Client: An arginine sits among acidic and hydrophobic side chains on the strands of this target, a CYTH domain-containing protein from Eubacteriales. What does such a surface ask of a 79-residue minibinder?

The target is: MEIELKYLIGEKTEIDRIFNDDFIQSIRDDKDEEMIRMHAVYYDTEDDALAEHCIALRIRRENDYYVGTLKWDGTSENGMHRRQEVNIPLNEEDVPAVPKADIFQPCGEIYDEICRILKGRKLVPRVEMSFVRRQIRLDTGKSICVLSADQGTIRGGSREIPVRELEIELLTGSEKEIMAIGDRLSAEYDLEPEDKSKLEKGFRLIR

The starting binder is: GIKRYIPPEDISLDFLREIFRELEVPGSEETIQRVYSVVQEDREALDLLVKLLNRSQGQSGRQDFKTAVKFALRKDAER

Co-folded model of the target and the binder:
Amino acid sequence: MEIELKYLIGEKTEIDRIFNDDFIQSIRDDKDEEMIRMHAVYYDTEDDALAEHCIALRIRRENDYYVGTLKWDGTSENGMHRRQEVNIPLNEEDVPAVPKADIFQPCGEIYDEICRILKGRKLVPRVEMSFVRRQIRLDTGKSICVLSADQGTIRGGSREIPVRELEIELLTGSEKEIMAIGDRLSAEYDLEPEDKSKLEKGFRLIR
Amino acid sequence: GIKRYIPPEDISLDFLREIFRELEVPGSEETIQRVYSVVQEDREALDLLVKLLNRSQGQSGRQDFKTAVKFALRKDAER
């Protein structure tokens, strides 16, 4: 289960001020900050069979590493997203120009479900995005989470839109604690809860 | 490093020793055995370890593993 709180960051809000906020710094778990160049492609059939069943299939490059991801049964409310998720690290040689669902064969039941949905149809790129993720780890004593800011673009077909999002991902502990962090930040900065996933935003560009 | 899907059943004491060594995370043999003992008995600690080992085995892998170790040791202190 992936649980995260997502906001749109207002154009005049400086992301660096969020990361240097006194409260955020007071619960920061590590001194190292990560800057990760991300390039992601979401795949589906031409007729969006996976999306019809609330399944997202993504291959993402994170700097020099490749990760395959499945997300399913997602819900969102007031910026809080909950979904099932599995990640498979990939070797560069295992990232073909046209991926096959069998890279997820080790994932058990969800792989079997995907095969039933696809019925031999080919996967094609549907949504592409490129962004830089700035992130730090936070520890409240009972919960560990990741604060991240994503800046870049989402492409669907011939159109693209900017992305500028703040996320608080719960690694372990309580949703209430990431909600409290989000509420404190929303009191100081122009943050708007976002219920749309990046994939959903990308599909709106094609449809 | 390890670049494959890691199911929960792969989490053995020898596997943990390998991960501590490969990611250069400090840990005495006593610490590694405590982590192993916790993940054998605590479903939440095992699930977090498996999640983080699979989430990113390169870019954030060392930090993710340190987080899972910290959580397991926190659980150990509580029992």

Consultant: That is the target's Arg137, which begins in a salt bridge with binder Asp64. All the structures and binding changes here are computed from modelled interfaces, not measured.

Client: What impact does E44D have on binding strength?

Consultant: Predicted strength is essentially unaffected. Glu44, in the binder's third helix, hydrogen-bonds to target Thr172. Aspartate keeps the charge but is one carbon shorter and finds no lasting partner, so that bond seems to contribute little. The starting design stays.

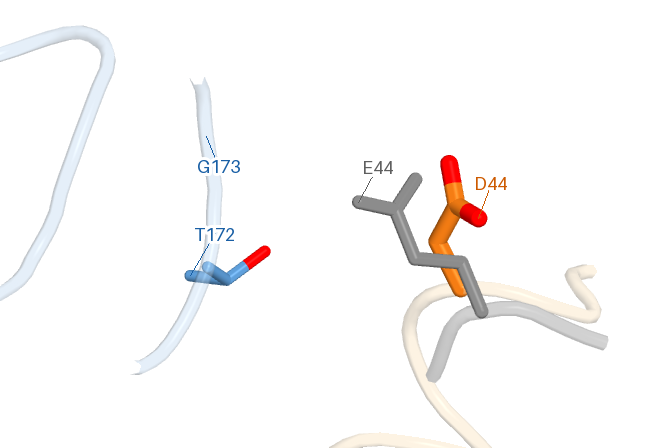
E44D beside target Thr172 and Gly173, with the old side chain gray, the new one orange and target residues blue. In every panel, a dashed line is a polar contact in that particular model; only those that persist from model to model count as bonds in the text.

Client: Is binding better after K51V, or not?

Consultant: Not better; the prediction is unchanged. Lys51, also in the third helix, only grazes target Met1, Glu169, Leu170 and Leu171, and valine gives that up. Contacts appear elsewhere, including a salt bridge from binder Lys66 to target Asp30, but bring no net benefit.

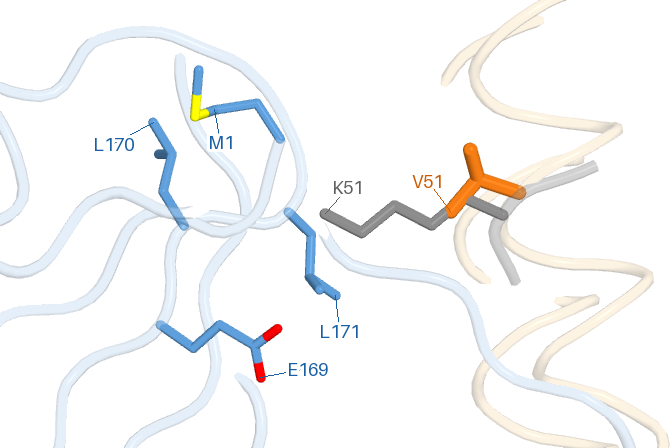
K51V with target Met1, Glu169, Leu170 and Leu171.

Client: Is E44S tolerated without loss of affinity?

Consultant: Yes, with predicted affinity about the same. Serine also loses the hydrogen bond to target Thr172, and it removes the negative charge too. Neither appears necessary at this binder position.

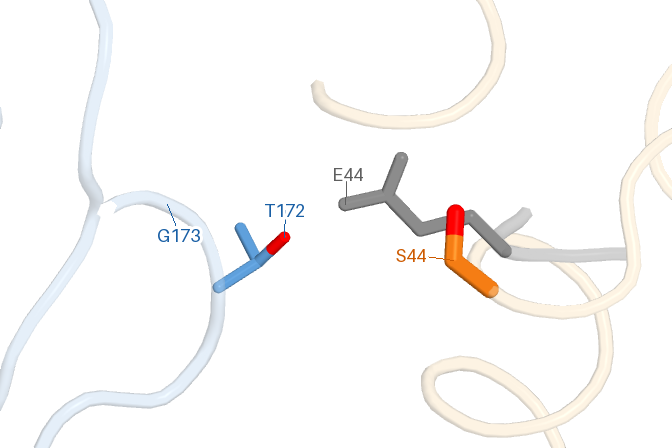
E44S near target Thr172 and Gly173.

Client: Judge the R55H variant: does binding to the target drop?

Consultant: No, it holds steady in the model. Arg55, in the binder's third helix, forms a salt bridge with target Glu169 but lies near the target's positive Arg137. Histidine, mostly neutral, rests against target Asn87 instead. Losing an attraction and a repulsion together may roughly cancel out.

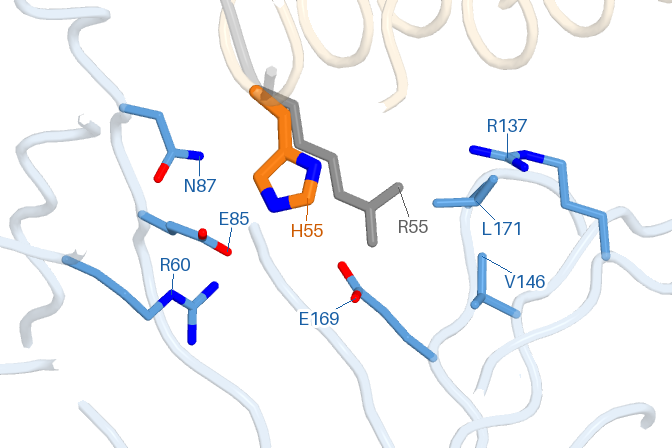
R55H among target residues including Asn87, Arg137 and Glu169.

Client: How does L52Y/S56E/Q63E affect binding strength?

Consultant: Predicted strength falls sharply, and the variant is set aside. In the binder's third helix, Tyr52 lies against target Leu171 as leucine does. Loop residue Ser56 only brushes target Glu62, whereas Glu56 presses a like charge against it. Position 63, in the fourth helix, stays in light contact with target Arg137. Binder Gln59 also loses its hold on target Ile36 and Asn63. Repulsion is a plausible cause, but the three substitutions cannot be separated.

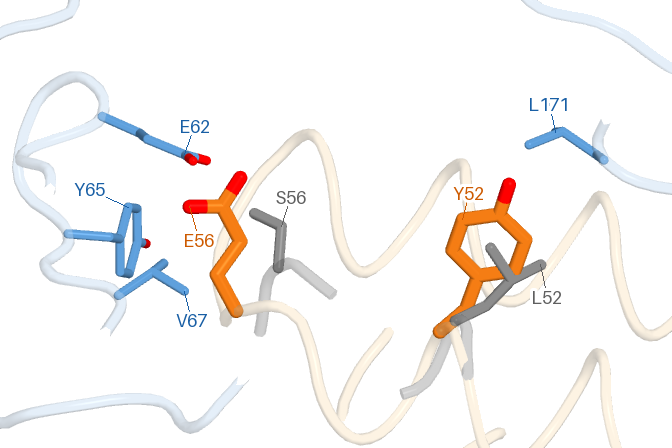
S56E and L52Y with target Glu62, Tyr65, Val67 and Leu171.

Client: Does Q57L make binding better?

Consultant: No, it is predicted to stay level. The binder's loop residue Gln57 leans on target Pro89, while leucine settles against nothing. A more hydrophobic side chain presumably offers little unless it finds a surface to cover.

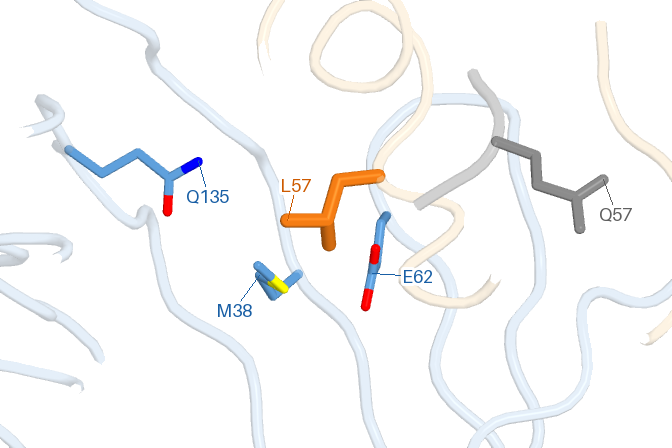
Q57L, with the old binder overlaid on the new pose, near target Met38, Glu62 and Gln135.

Client: Can the binder take S56H without losing affinity?

Consultant: Yes, computed affinity is unchanged. Histidine turns serine's glancing contact with target Glu62 into a hydrogen bond. That suits an acidic neighbour, but surface hydrogen bonds compete with water, which may explain the lack of gain.

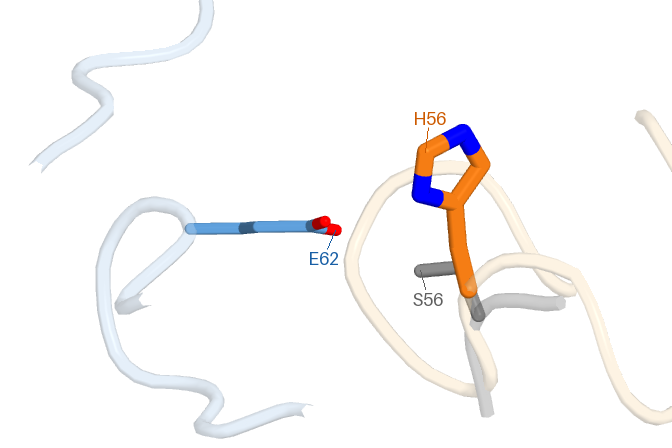
S56H beside target Glu62.

Client: Does binding drop with Q33E?

Consultant: No, it is expected to hold. This position in the binder's second helix has no persistent contact with the target as either glutamine or glutamate.

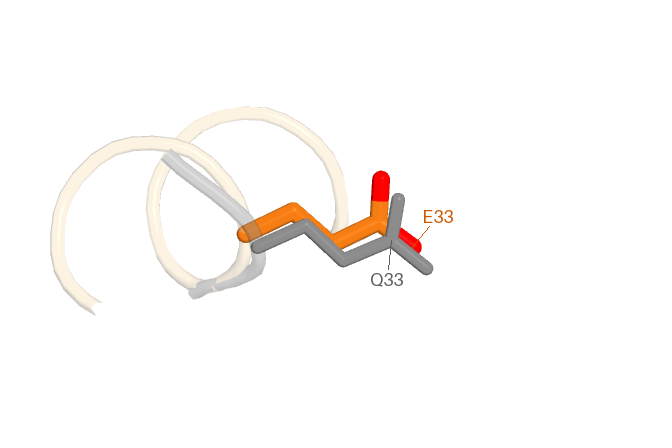
Q33E, with no target residue near enough to draw.

Client: What is the impact of Y5W/Q57V/R74E?

Consultant: Modelled binding strength is about the same. In the binder's loops, Trp5 lies on target Val86, where Tyr5 covers target Ile88 and Pro106, and Val57 keeps target Pro89 while adding Val67. In the fourth helix, Arg74 pairs with target Asp139 and hydrogen-bonds to the backbone of target Gly141; glutamate replaces both with a nearby like charge. That looks unfavourable, so either the other substitutions compensate or those contacts matter little. The start remains the best design so far.

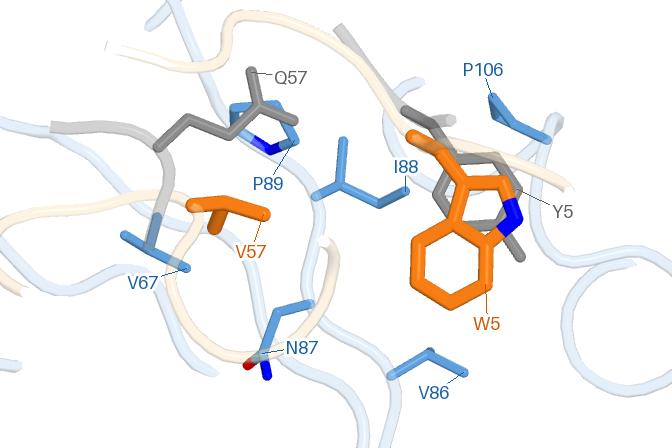
Q57V and Y5W with target residues including Val67, Val86, Ile88, Pro89 and Pro106.

Client: Is binding better after K3N/S12T/F71V, or not?

Consultant: Better, yes, by prediction, and all three substitutions carry forward. The binder's loop residue Lys3 rests against target Asn91, and asparagine makes a hydrogen bond there, as two amides readily can. Loop position 12 has no stable target contact before or after. In the fourth helix, Val71 meets target Thr172 as phenylalanine does, with less bulk. The hydrogen bond may help, but no single substitution can take the credit.

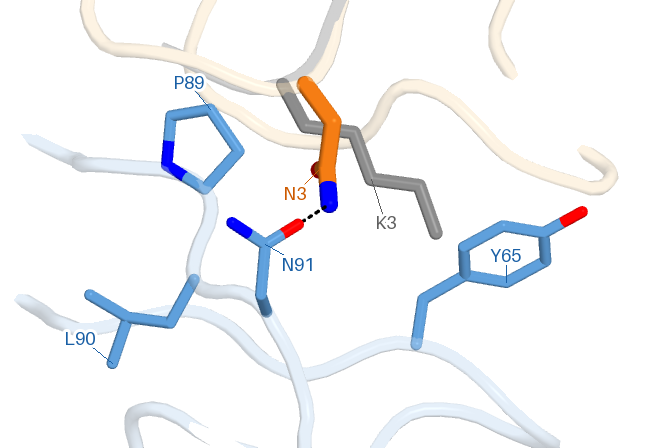
K3N with target Tyr65, Pro89, Leu90 and Asn91.

Client: On that background, is G58L tolerated?

Consultant: Yes, with no real change in predicted affinity. The binder's loop glycine hardly reaches target Tyr65, while leucine packs against it. However, binder Ser60 loses its hydrogen bond to target Glu34, possibly offsetting the packing. Glycine stays.

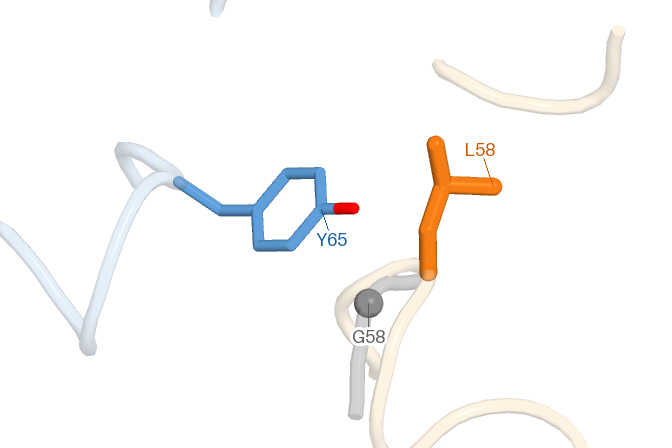
G58L beside target Tyr65.

Client: Judge R4K: does binding fall?

Consultant: No, computed binding is steady. Both side chains are positive, and from this binder loop both merely skim target Pro89. Arginine stays.

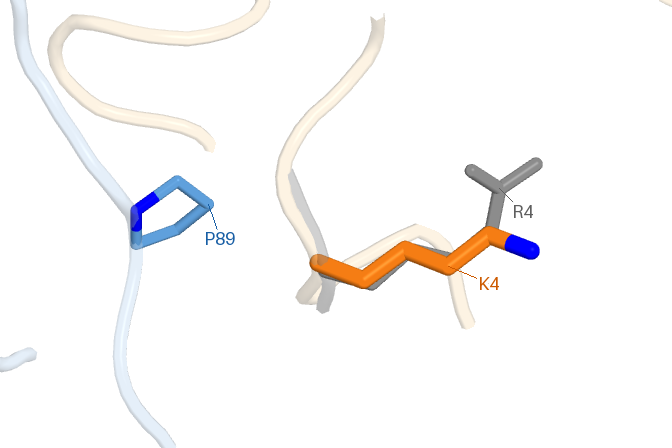
R4K near target Pro89.

Client: What does P7Y do to binding strength?

Consultant: Predicted strength increases, making this the best design so far. The binder's loop residue Pro7 has no regular partner, whereas tyrosine lightly touches target Pro106. Binder Arg55 also gains packing against target Leu171. Aromatic rings often sit well on proline, and removing the binder's own proline may free the loop, though so light a contact does not fully explain the gain.

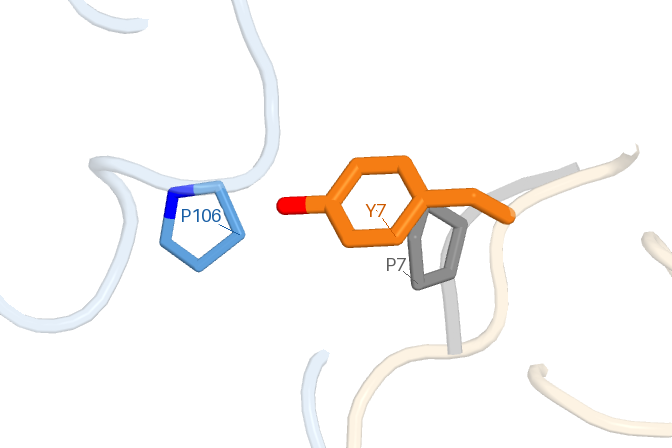
P7Y beside target Pro106.

Client: Is binding any better after Q57R?

Consultant: Yes, it is predicted to be better, and Arg57 is kept. It retains glutamine's contact with target Pro89 and adds target Tyr65. Nearby, binder Gln59 moves from target Ile36 and Asn63 to Glu34, and binder Ser60 gains a backbone hydrogen bond to that same glutamate. Arginine's long chain and flat, charged tip suit an aromatic neighbour, which may be why it helps where leucine, on an earlier background, does not.

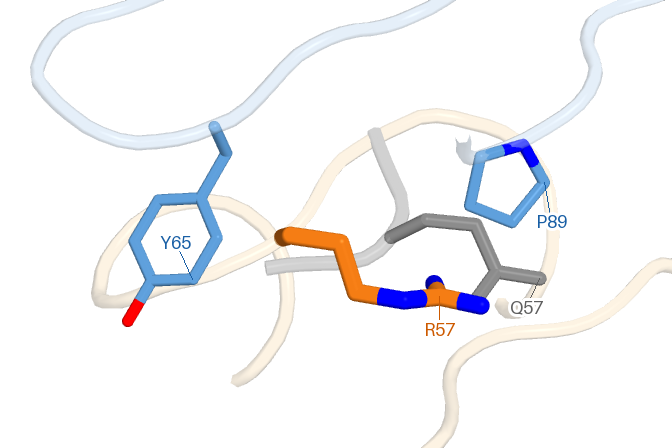
Q57R with target Tyr65 and Pro89.

Client: Is Y7R tolerated without loss of affinity?

Consultant: Yes, expected affinity is unchanged, so tyrosine stays. In the best design so far, Tyr7 sits against target Pro106. Arginine loses that contact, while binder Tyr5 picks up target Cys107. The earlier gain at position 7 may therefore owe more to replacing proline than to adding a ring.

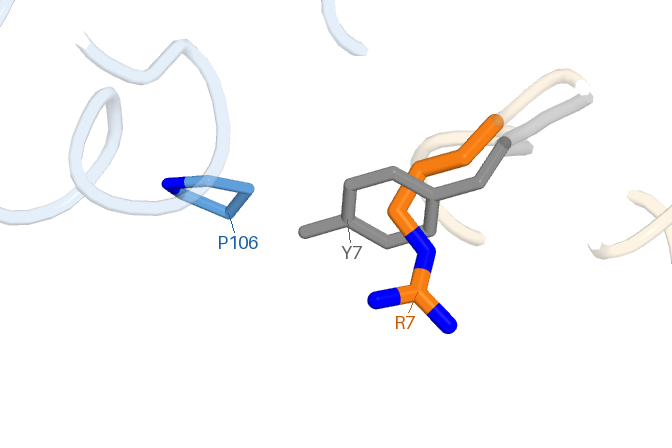
Y7R near target Pro106.

Client: Which design comes out best overall?

Consultant: The one carrying K3N/P7Y/S12T/Q57R/F71V. Its predicted binding is far better than the start's, and its interface is modelled with confidence.

Its sequence is: GINRYIYPEDITLDFLREIFRELEVPGSEETIQRVYSVVQEDREALDLLVKLLNRSRGQSGRQDFKTAVKVALRKDAER

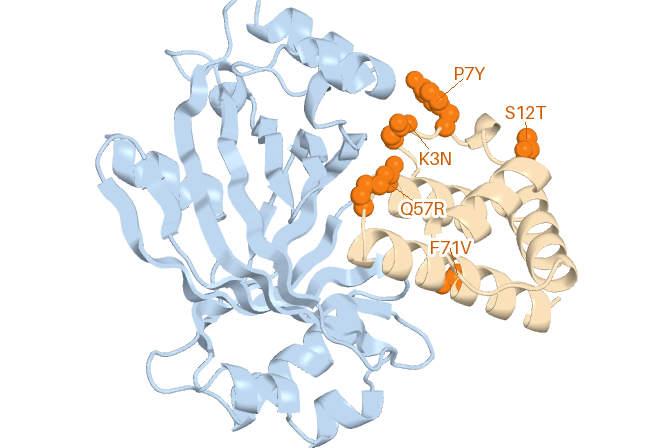
The whole final complex, with the target pale blue, the binder pale orange and side chains that differ from the start as orange spheres.

Client: So what does this target want from a binder?

Consultant: The predictions favor binder loops that cover its ring-shaped and hydrophobic side chains: Tyr5 on target Ile88 and Pro106, and arginine at 57 across target Tyr65 and Pro89. At binder position 7, tyrosine beats proline, and arginine does about as well as tyrosine. Binder Asn3, next to target Asn91, is favored as a set with Thr12 and Val71.

The binder's helices supply complementary charges and compact packing. Asp64 pairs with target Arg137, Arg55 with target Glu169, Lys70 with target Asp29 and Asp139, and Arg74 with target Asp139. Binder Ser60 hydrogen-bonds to target Glu34, while binder Leu48 and Thr67 rest on target Thr172 and Ile144, respectively. Most of these positions are never varied, and variants lacking Arg55 or Arg74 hold level, so a contact alone does not show importance.

The combination to avoid is L52Y/S56E/Q63E, with the acid beside target Glu62 as a suspect. Nor do the predictions reward every added contact: a new hydrogen bond or packed side chain has to be weighed with what shifts around it.